# A nanobody against a DUF7684 protein

The target is a DUF7684 domain-containing protein from Burkholderiales.

Target sequence: MSYSGKIVLFSASGYRPERDDVFLRDLLAARIELFCAVGVDAEKWEDALDWICIGEDELGEYVIVTTAHKDESLAEVVAFAEAFETRVPHSVQVVHR

Starting nanobody, numbered sequentially: QVQLQESGGGLVQAGGSLTLSCAVSGLTFDNLLMGWFRQAPGKEREFVAAISITTGSRYYTDSVKGRFTISRDNAKNTVFLQMNSLKPEDTAVYYCAARPKVYYGGYSQYEPNLYWGQGTQVTVSS

Backbone model:
């Protein structure tokens, strides 16, 4: 199973490093282009992936665009991600955590 | 006009402590992801610690957990790295880095650029 280059993360219960850092590292390894966090801890999710990119990819040589959507619905964030211009076209994949 | 100025480096014996400071100008401090990186002789620059000024979340590489603490003083636009129980392996040039976050009403986005300081030497003798 592979990740799309556009990920919308819906967070129901918040960011937990012990549970979630492996998933974020997998996104970096997959070289996704966009990560949009919505729901609980959206800004913490944004920080964590940005952080992993900087710390584990040669000083952030590969940069994932990260966004945090505190007050938007999942549907609004999916529409945002669909409209976001990436290097190559990607479908939006919603991930629930 | 963006400037990150590190200070507080020096020579210290193993087991000792140092506090590094990074003063920031030319950026809106309240919206930064701030971090410390280090580069030992002959090695690539590596992550040490970071703090999100907006969320207060702190992040550490495994080798420094429990020994190093990152903190901030928002009134002084300054980030600190308290380094305790120093080991010879901690010897490196330490760099401060900053990544600004922008708000667009309904969401925020980190800028792709990372701003760097000039570095401060930390030497831990055995």
């Amino acid at each position: 199973m592979s990740y799309s280059g556009k990920i919308v993360l819906f967070s129901a219960s918040g960011y937990r490093p012990e549970r979630d850092d492996v998933f974020l590292r997998d996104l970096l390894a997959a070289r996704i282009e966009l990560f949009c966090a919505v729901g609980v801890d959206a800004e913490k999710w944004e920080d964590a992936l940005d952080w992993i990119c900087i710390g584990e990819d040669e000083l952030g040589e590969y940069v994932i665009v990260t966004t945090a959507h505190k007050d938007e619905s999942l549907a609004e964030v999916v529409a945002f991600a669909e409209a976001f211009e990436t290097r190559v076209p990607h479908s939006v994949q919603v991930v629930h955590r | 006009q963006v400037q990150l100025q590190e200070s507080g480096g020096g020579l210290v014996q193993a087991g000792g402590s140092l506090t590094l400071s990074c003063a920031v100008s030319g950026l809106t401090f309240d919206n930064l992801l701030m971090g410390w990186f280090r580069q030992a002789p002959g090695k690539e620059r590596e992550f040490v610690a970071a703090i999100s000024i907006t969320t207060g979340s702190r992040y550490y590489t495994d080798s420094v957990k429990g020994r190093f603490t990152i903190s901030r003083d928002n009134a002084k636009n300054t980030v600190f790295l308290q380094m305790n129980s120093l080991k010879p392996e901690d010897t490196a040039v330490y760099y401060c880095a900053a990544r600004p976050k922008v708000y667009y009403g309904g969401y925020s986005q980190y800028e792709p650029n990372l701003y760097w300081g000039q570095g401060t030497q930390v030497t831990v003798s055995s």

Every structure and effect described here is computed rather than measured.

## Around the target's Trp51

The binder's Leu33, in CDR1, rests against target Asp50, and its Leu114, in CDR3, against target Ile54. Do the swaps Leu33→Thr and Leu114→Ser improve the fit?

Yes, predicted binding improves greatly, and this variant becomes the running best. Thr33 meets target Trp51, while Ser114 only grazes Ile54. The binder's Trp116 now reaches Ile54, and its Tyr110 gains a backbone hydrogen bond with target Thr66. Smaller side chains may let the binder settle closer, though neither swap is tested alone.

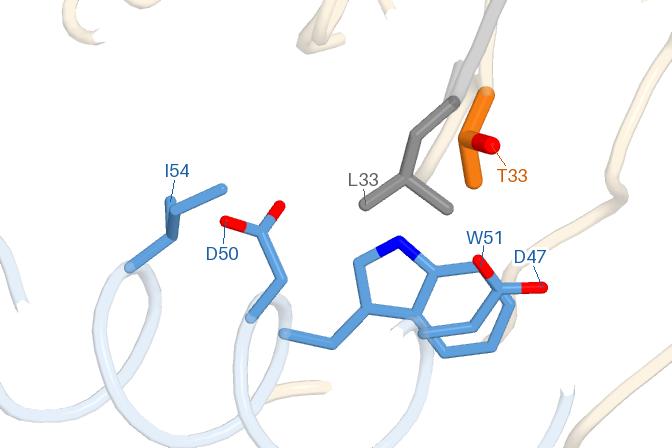
Leu33→Thr near target Asp47, Asp50, Trp51 and Ile54, with the old side chain gray, the new one orange and target residues blue. In every panel, a dashed line is a polar contact in that particular model; a bond that most other predictions lack is treated as absent in the text.

## CDR3 along the target's strand

In the binder, Leu32 has no stable contact, Gly106 skims target residues Ala68 to Glu72, and Ser108 hydrogen-bonds to target Glu46 and Ala68. Verdict on Leu32→Ala, Gly106→Lys and Ser108→Tyr?

Detrimental, by prediction, so the running best stands. Lys106 bonds to target Lys70 backbone to backbone and lies against Glu72. Tyr108 keeps the Ala68 bond and meets target Glu43 and Lys70, while Ala32 makes no lasting contact. Hydrogen bonds from position 108 to Glu46 and from binder Tyr103 to Glu43 disappear, which may outweigh the gains.

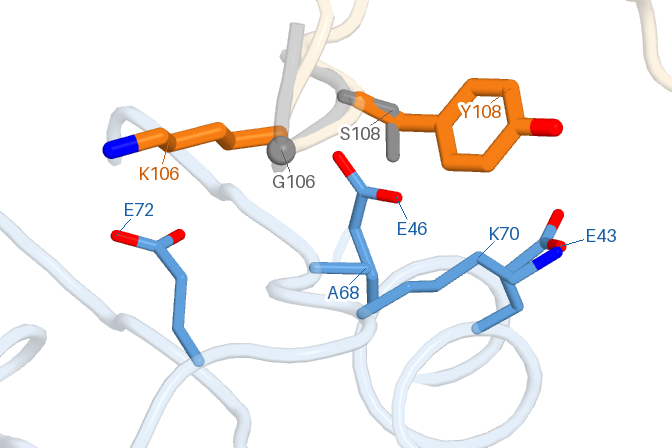
Ser108→Tyr and Gly106→Lys with target Glu43, Glu46, Ala68, Lys70 and Glu72.

The binder's Pro100 has no lasting target contact, and Gly106 makes only glancing ones. Do Pro100→Ala and Gly106→Lys push affinity up or down?

Up, in the prediction, and both swaps join the running best. Ala100 also has no stable contact. Lys106 again bonds to the backbone of target Lys70 and lies against Glu72, whose negative charge plausibly suits a lysine. Removing the proline could also help by relaxing the loop.

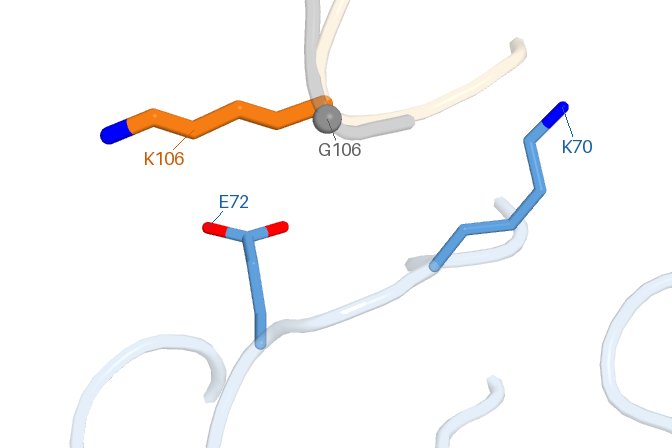
Gly106→Lys beside target Lys70 and Glu72.

The binder's Met34 brushes target Trp51, and its Tyr107 lies against target Thr67, His69 and Phe80. What is the expected affinity change for Met34→Gln with Tyr107→Leu?

A large decrease, and the variant is dropped. No reliable binding position emerges, so its contacts are unknown. Leucine may be a poor substitute for a flat ring among aromatic neighbors, or glutamine may disturb the nanobody's core, where this methionine usually points.

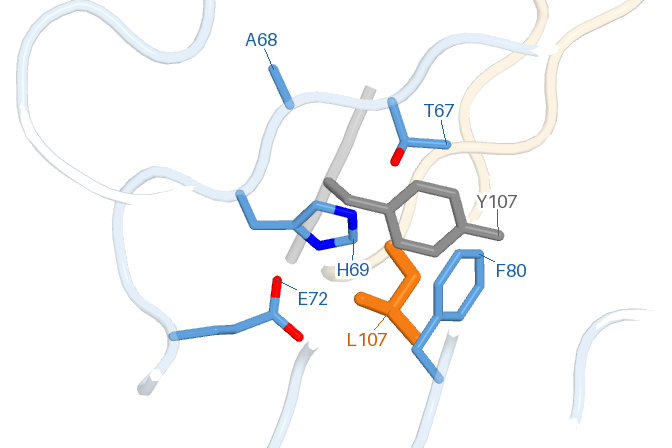
Tyr107→Leu with target Thr67, Ala68, His69, Glu72 and Phe80.

The binder's Lys106 engages target Lys70 and Glu72, and its Gln109 lies along target Val65 and Thr67. True or false: with Lys106→Gly and Gln109→Tyr, the binder no longer binds as well as the running best?

True, it is predicted to bind far less well. Gly106 keeps the Lys70 bond but loses Glu72. Tyr109 gives up Val65 and Thr67, making a backbone hydrogen bond to target Glu46, and binder Tyr110 loses its bond with Thr66. Together these changes suggest that CDR3 loosens from the strand.

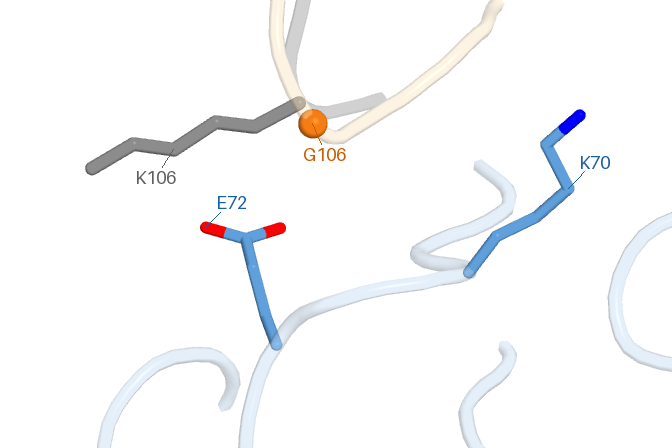
Lys106→Gly beside target Lys70 and Glu72.

## The acidic face of the target's helix

The binder's Thr55, in CDR2, grazes target Glu43 and Asp47. Its Tyr110 covers target Glu46, Asp47 and Asp50, and hydrogen-bonds to Asp47 and Thr66. Is it correct that a variant with Thr55→Asn and Tyr110→Phe outperforms the running best?

Incorrect; it is predicted to underperform badly. Asn55 makes only faint contact. Phe110 covers the same acidic residues and bonds to Glu46 through its backbone, but the Asp47 and Thr66 bonds are gone. A ring without a hydroxyl probably suits this charged surface less well.

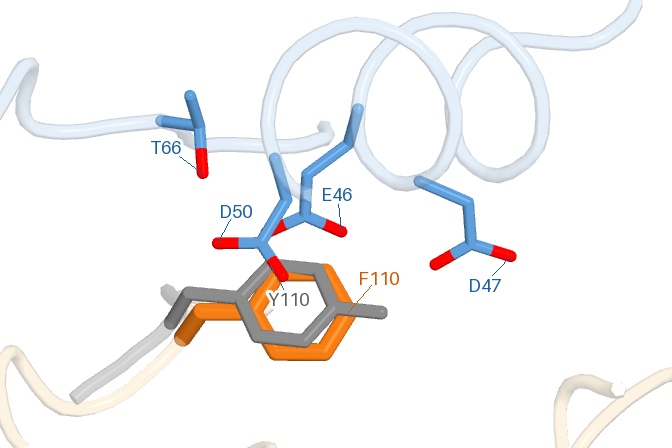
Tyr110→Phe with target Glu46, Asp47, Asp50 and Thr66.

The binder's Thr55 sits at the fringe, while its Arg99 forms a salt bridge with target Asp50 and leans on Trp51 and Ile54. Do Thr55→Arg and Arg99→Met improve complementarity?

No, predicted binding worsens sharply, and the variant cannot be placed on the target with confidence. Methionine offers a long hydrophobic chain but no charge for Asp50. An arginine added elsewhere apparently does not compensate, and its bulk may itself be a problem.

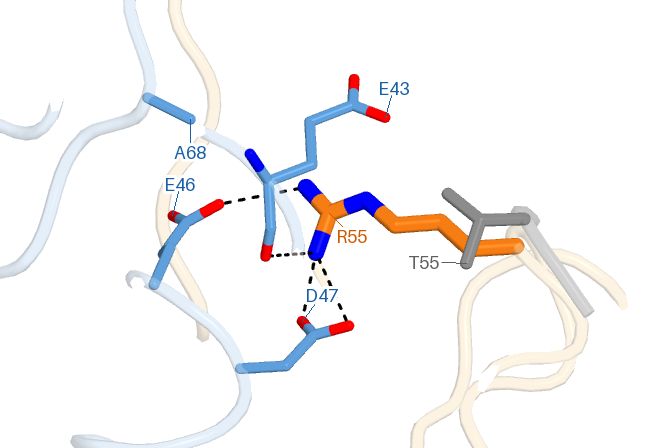
Thr55→Arg with target Glu43, Glu46, Asp47 and Ala68.

The binder's Lys101 makes salt bridges with target Glu43, Glu46 and Asp47, and its Tyr103 just reaches Glu43. Verdict on Lys101→His with Tyr103→Lys?

Strongly detrimental, as computed, with no dependable model of the complex. Histidine is shorter than lysine and mostly neutral, so it probably cannot serve this acidic cluster. A lysine two places along does not appear to stand in.

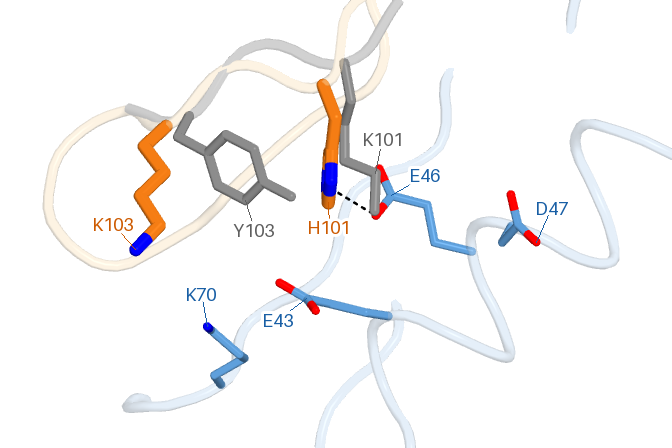
Lys101→His and Tyr103→Lys with target Glu43, Glu46, Asp47 and Lys70.

The binder's Thr33 touches target Trp51, its Lys106 holds target Lys70 and Glu72, and its Gln109 meets target Val65 and Thr67. Which way do Thr33→Leu, Lys106→Gly and Gln109→Ala move affinity?

Far down, the prediction says. Leu33 contacts target Asp47 as well as Trp51, but Gly106 and Ala109 hardly reach the target, and binder Tyr110 loses its Thr66 bond. Shortening both CDR3 side chains likely weakens the hold on the strand, though the leucine may share the blame.

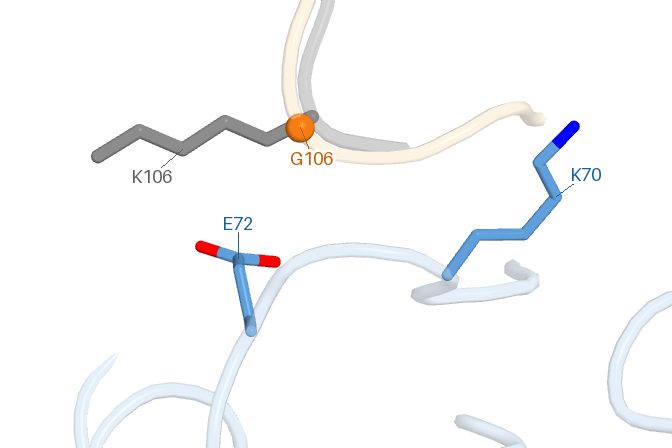
Lys106→Gly near target Lys70 and Glu72.

With the binder's Thr33 against target Trp51 and its Thr55 skimming target Glu43 and Asp47, what affinity change is expected from Thr33→Leu and Thr55→Trp?

A large decrease. Trp55 rests on Glu43 and hydrogen-bonds to it, and Leu33 again touches Asp47 and Trp51. Yet binder Lys101 fits less snugly against target Glu46, and the Tyr110 bond to target Thr66 disappears, as in the previous Leu33 variant. Leucine here may hold the binder slightly out of position.

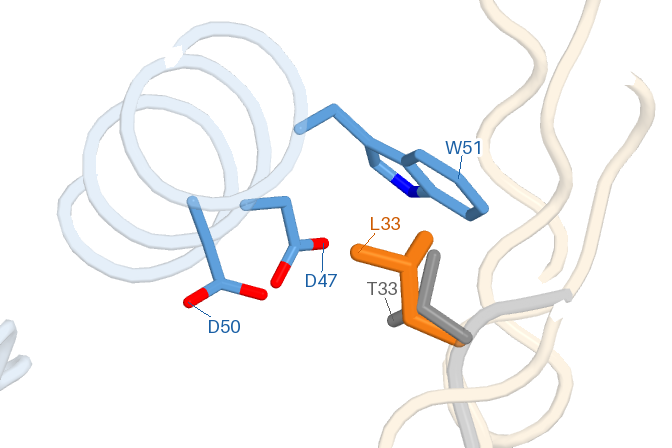
Thr33→Leu with target Asp47, Asp50 and Trp51.

The binder's Lys101 pairs with target Glu43, Glu46 and Asp47, and its Pro112 brushes target Val63. True or false: with Lys101→Thr and Pro112→Trp, binding falls below that of the running best?

True, predicted binding falls steeply, and no trustworthy arrangement is found. Like the histidine variant, this one removes the positive charge at 101, which points to that charge as important. The large tryptophan could also distort CDR3.

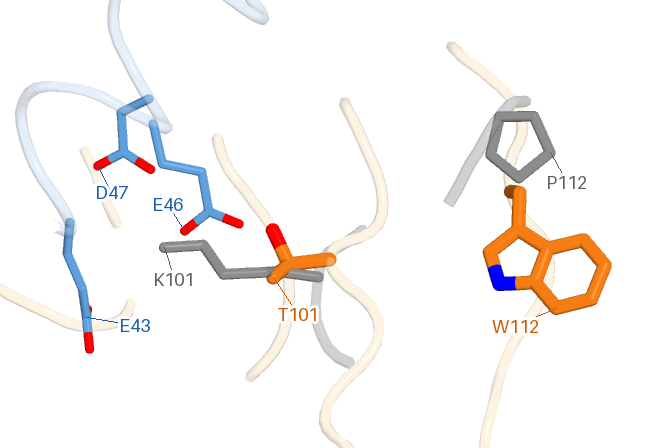
Lys101→Thr and Pro112→Trp, laid onto the earlier design's pose, with target Glu43, Glu46 and Asp47.

## Across helix and strand

The binder's Thr28 and Ile53 have no stable contacts, and its Ser108 hydrogen-bonds to target Glu46 and Ala68. Is it correct that Thr28→Asp, Ile53→Met and Ser108→Tyr together outperform the running best?

Correct, by prediction, and all three are carried forward. Asp28 and Met53 make no lasting contact. Tyr108 spans target Glu43 and Lys70 and keeps the Ala68 backbone bond. Binder Lys101 lets go of Glu46, but Tyr110 bonds to it through its backbone, and binder Thr54 bonds to Glu43. Since Ser108→Tyr also appeared in a losing variant, any benefit seems to depend on the accompanying swaps.

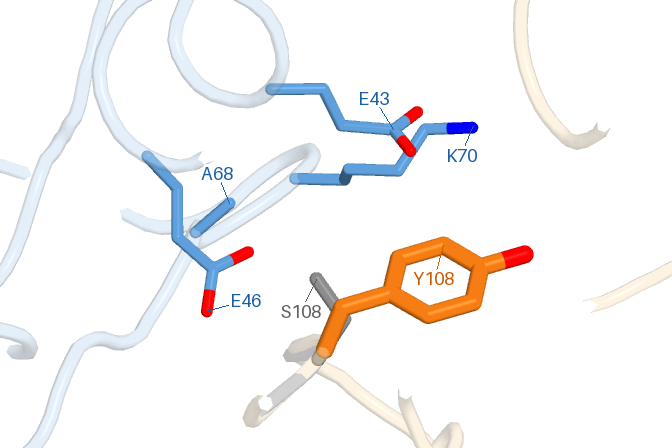
Ser108→Tyr with target Glu43, Glu46, Ala68 and Lys70.

The binder's Thr54 now hydrogen-bonds to target Glu43, and its Tyr108 lies across Glu43 and Lys70. Do Thr54→Asn and Tyr108→Ser improve the fit?

No, predicted binding worsens. Ser108 and binder Lys101 regain their links to target Glu46, and binder Tyr103 bonds to Glu43. However, Asn54 scarcely reaches Glu43, the ring's packing is gone, and binder Tyr110 loses its Glu46 bond. The restored links apparently count for less than those lost.

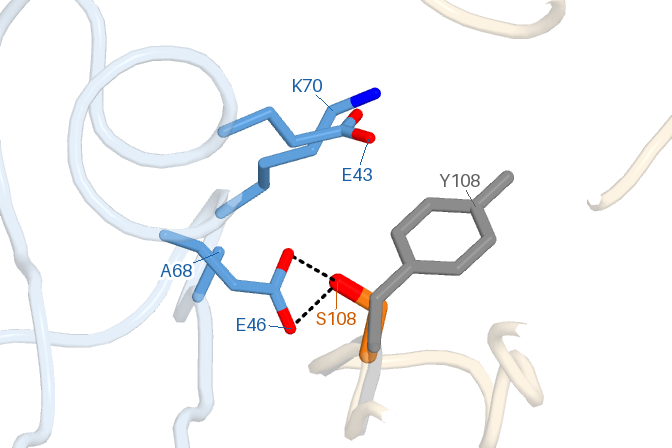
Tyr108→Ser with target Glu43, Glu46, Ala68 and Lys70.

The binder's Gln109 rests on target Val65 and Thr67, while its Glu111 has no regular partner. Verdict on Gln109→Ile with Glu111→Thr?

Strongly detrimental in the prediction, leaving the binder's placement uncertain. Variants with tyrosine, alanine and now isoleucine at 109 all fare poorly, always alongside other swaps. Glutamine's long, unbranched side chain may be what fits along this strand.

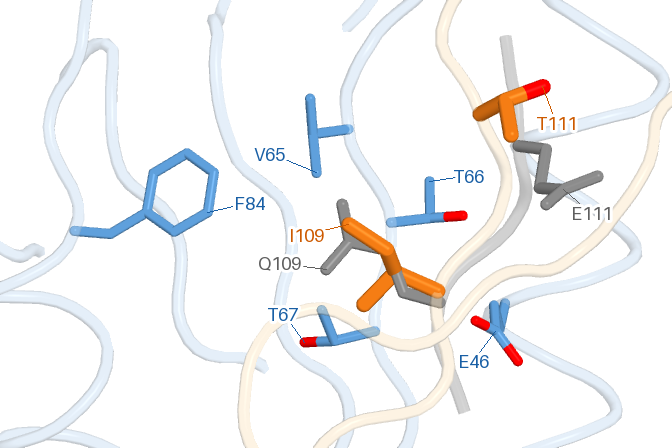
Gln109→Ile and Glu111→Thr with target Glu46, Val65, Thr66, Thr67 and Phe84.

The binder's Thr33 and Ala97 both touch target Trp51. Would you expect Thr33→Asn and Ala97→Ser to raise or lower affinity?

Lower it considerably, going by the prediction. Asn33 keeps Trp51 and adds a hydrogen bond to target Asp50. But Ser97 and binder Arg99 lose Trp51, and binder Arg45 loses its bond to the backbone of target Ile54. The tryptophan likely favors the methyl groups of threonine and alanine over these more polar replacements.

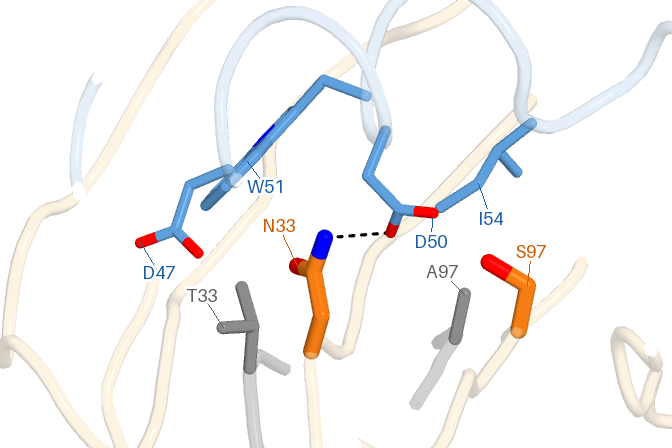
Thr33→Asn and Ala97→Ser with target Asp47, Asp50, Trp51 and Ile54.

The binder's Thr55 touches target Glu43, its Ser57 touches target Lys44, and its Tyr110 covers target Glu46, Asp47 and Asp50. What affinity change is expected from Thr55→Gly, Ser57→Gly and Tyr110→Gln?

A large decrease, so the running best stays. The glycines give up nearly all contact, and binder Thr54 and Tyr59 lose hydrogen bonds to Glu43 and Asp47. Gln110 keeps its backbone bonds with target Glu46 and Thr66 and still touches Asp50, but loses Asp47. Together with the phenylalanine variant, this suggests that position 110 needs both ring and hydroxyl, though a floppier CDR2 may contribute.

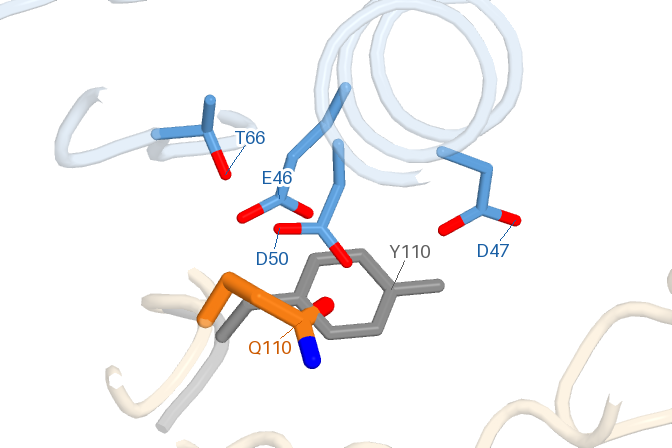
Tyr110→Gln with target Glu46, Asp47, Asp50 and Thr66.

## The interface as a whole

The overall best design carries Thr28→Asp, Leu33→Thr, Ile53→Met, Pro100→Ala, Gly106→Lys, Ser108→Tyr and Leu114→Ser. It is predicted to bind far better than the start, with a confidently modelled interface.

Final sequence: QVQLQESGGGLVQAGGSLTLSCAVSGLDFDNLTMGWFRQAPGKEREFVAAISMTTGSRYYTDSVKGRFTISRDNAKNTVFLQMNSLKPEDTAVYYCAARAKVYYGKYYQYEPNSYWGQGTQVTVSS

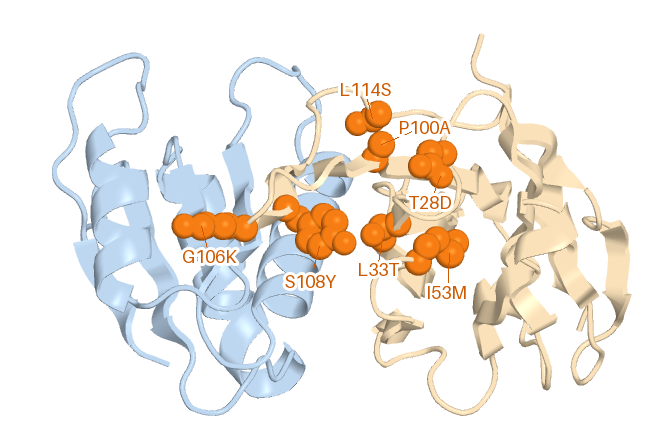
The final complex, with the target pale blue, the binder pale orange and side chains that differ from the start as orange spheres.

Because every variant combines swaps, the preferences of single positions are inferences. On the target's acidic helix, the predictions favor long, positive side chains: binder Arg99 for Asp50, and binder Lys101 for Glu43 and Asp47. They also favor tyrosine at 110, covering the acids while bonding to Asp47. Target Trp51 and Ile54 suit compact binder residues at 33 and 97, surrounded by the framework rings Phe37, Phe47 and Trp116.

Along the target's strand, the predictions favor backbone hydrogen bonds from CDR3 to Thr66, Ala68 and the adjoining Lys70. Supporting these are binder Lys106 near target Glu72, aromatic Tyr107 against target His69 and Phe80, and Gln109 over target Val65 and Thr67. Tyrosine at 108 is favored only in some combinations.

The predictions argue against removing the charges at binder positions 99 and 101, replacing Tyr107, Gln109 or Tyr110, or putting leucine or asparagine at 33. No variant that replaces Thr55 does well either. An extra hydrogen bond is a poor trade if it loosens the packing around the target's Trp51 or the pairing with its strand.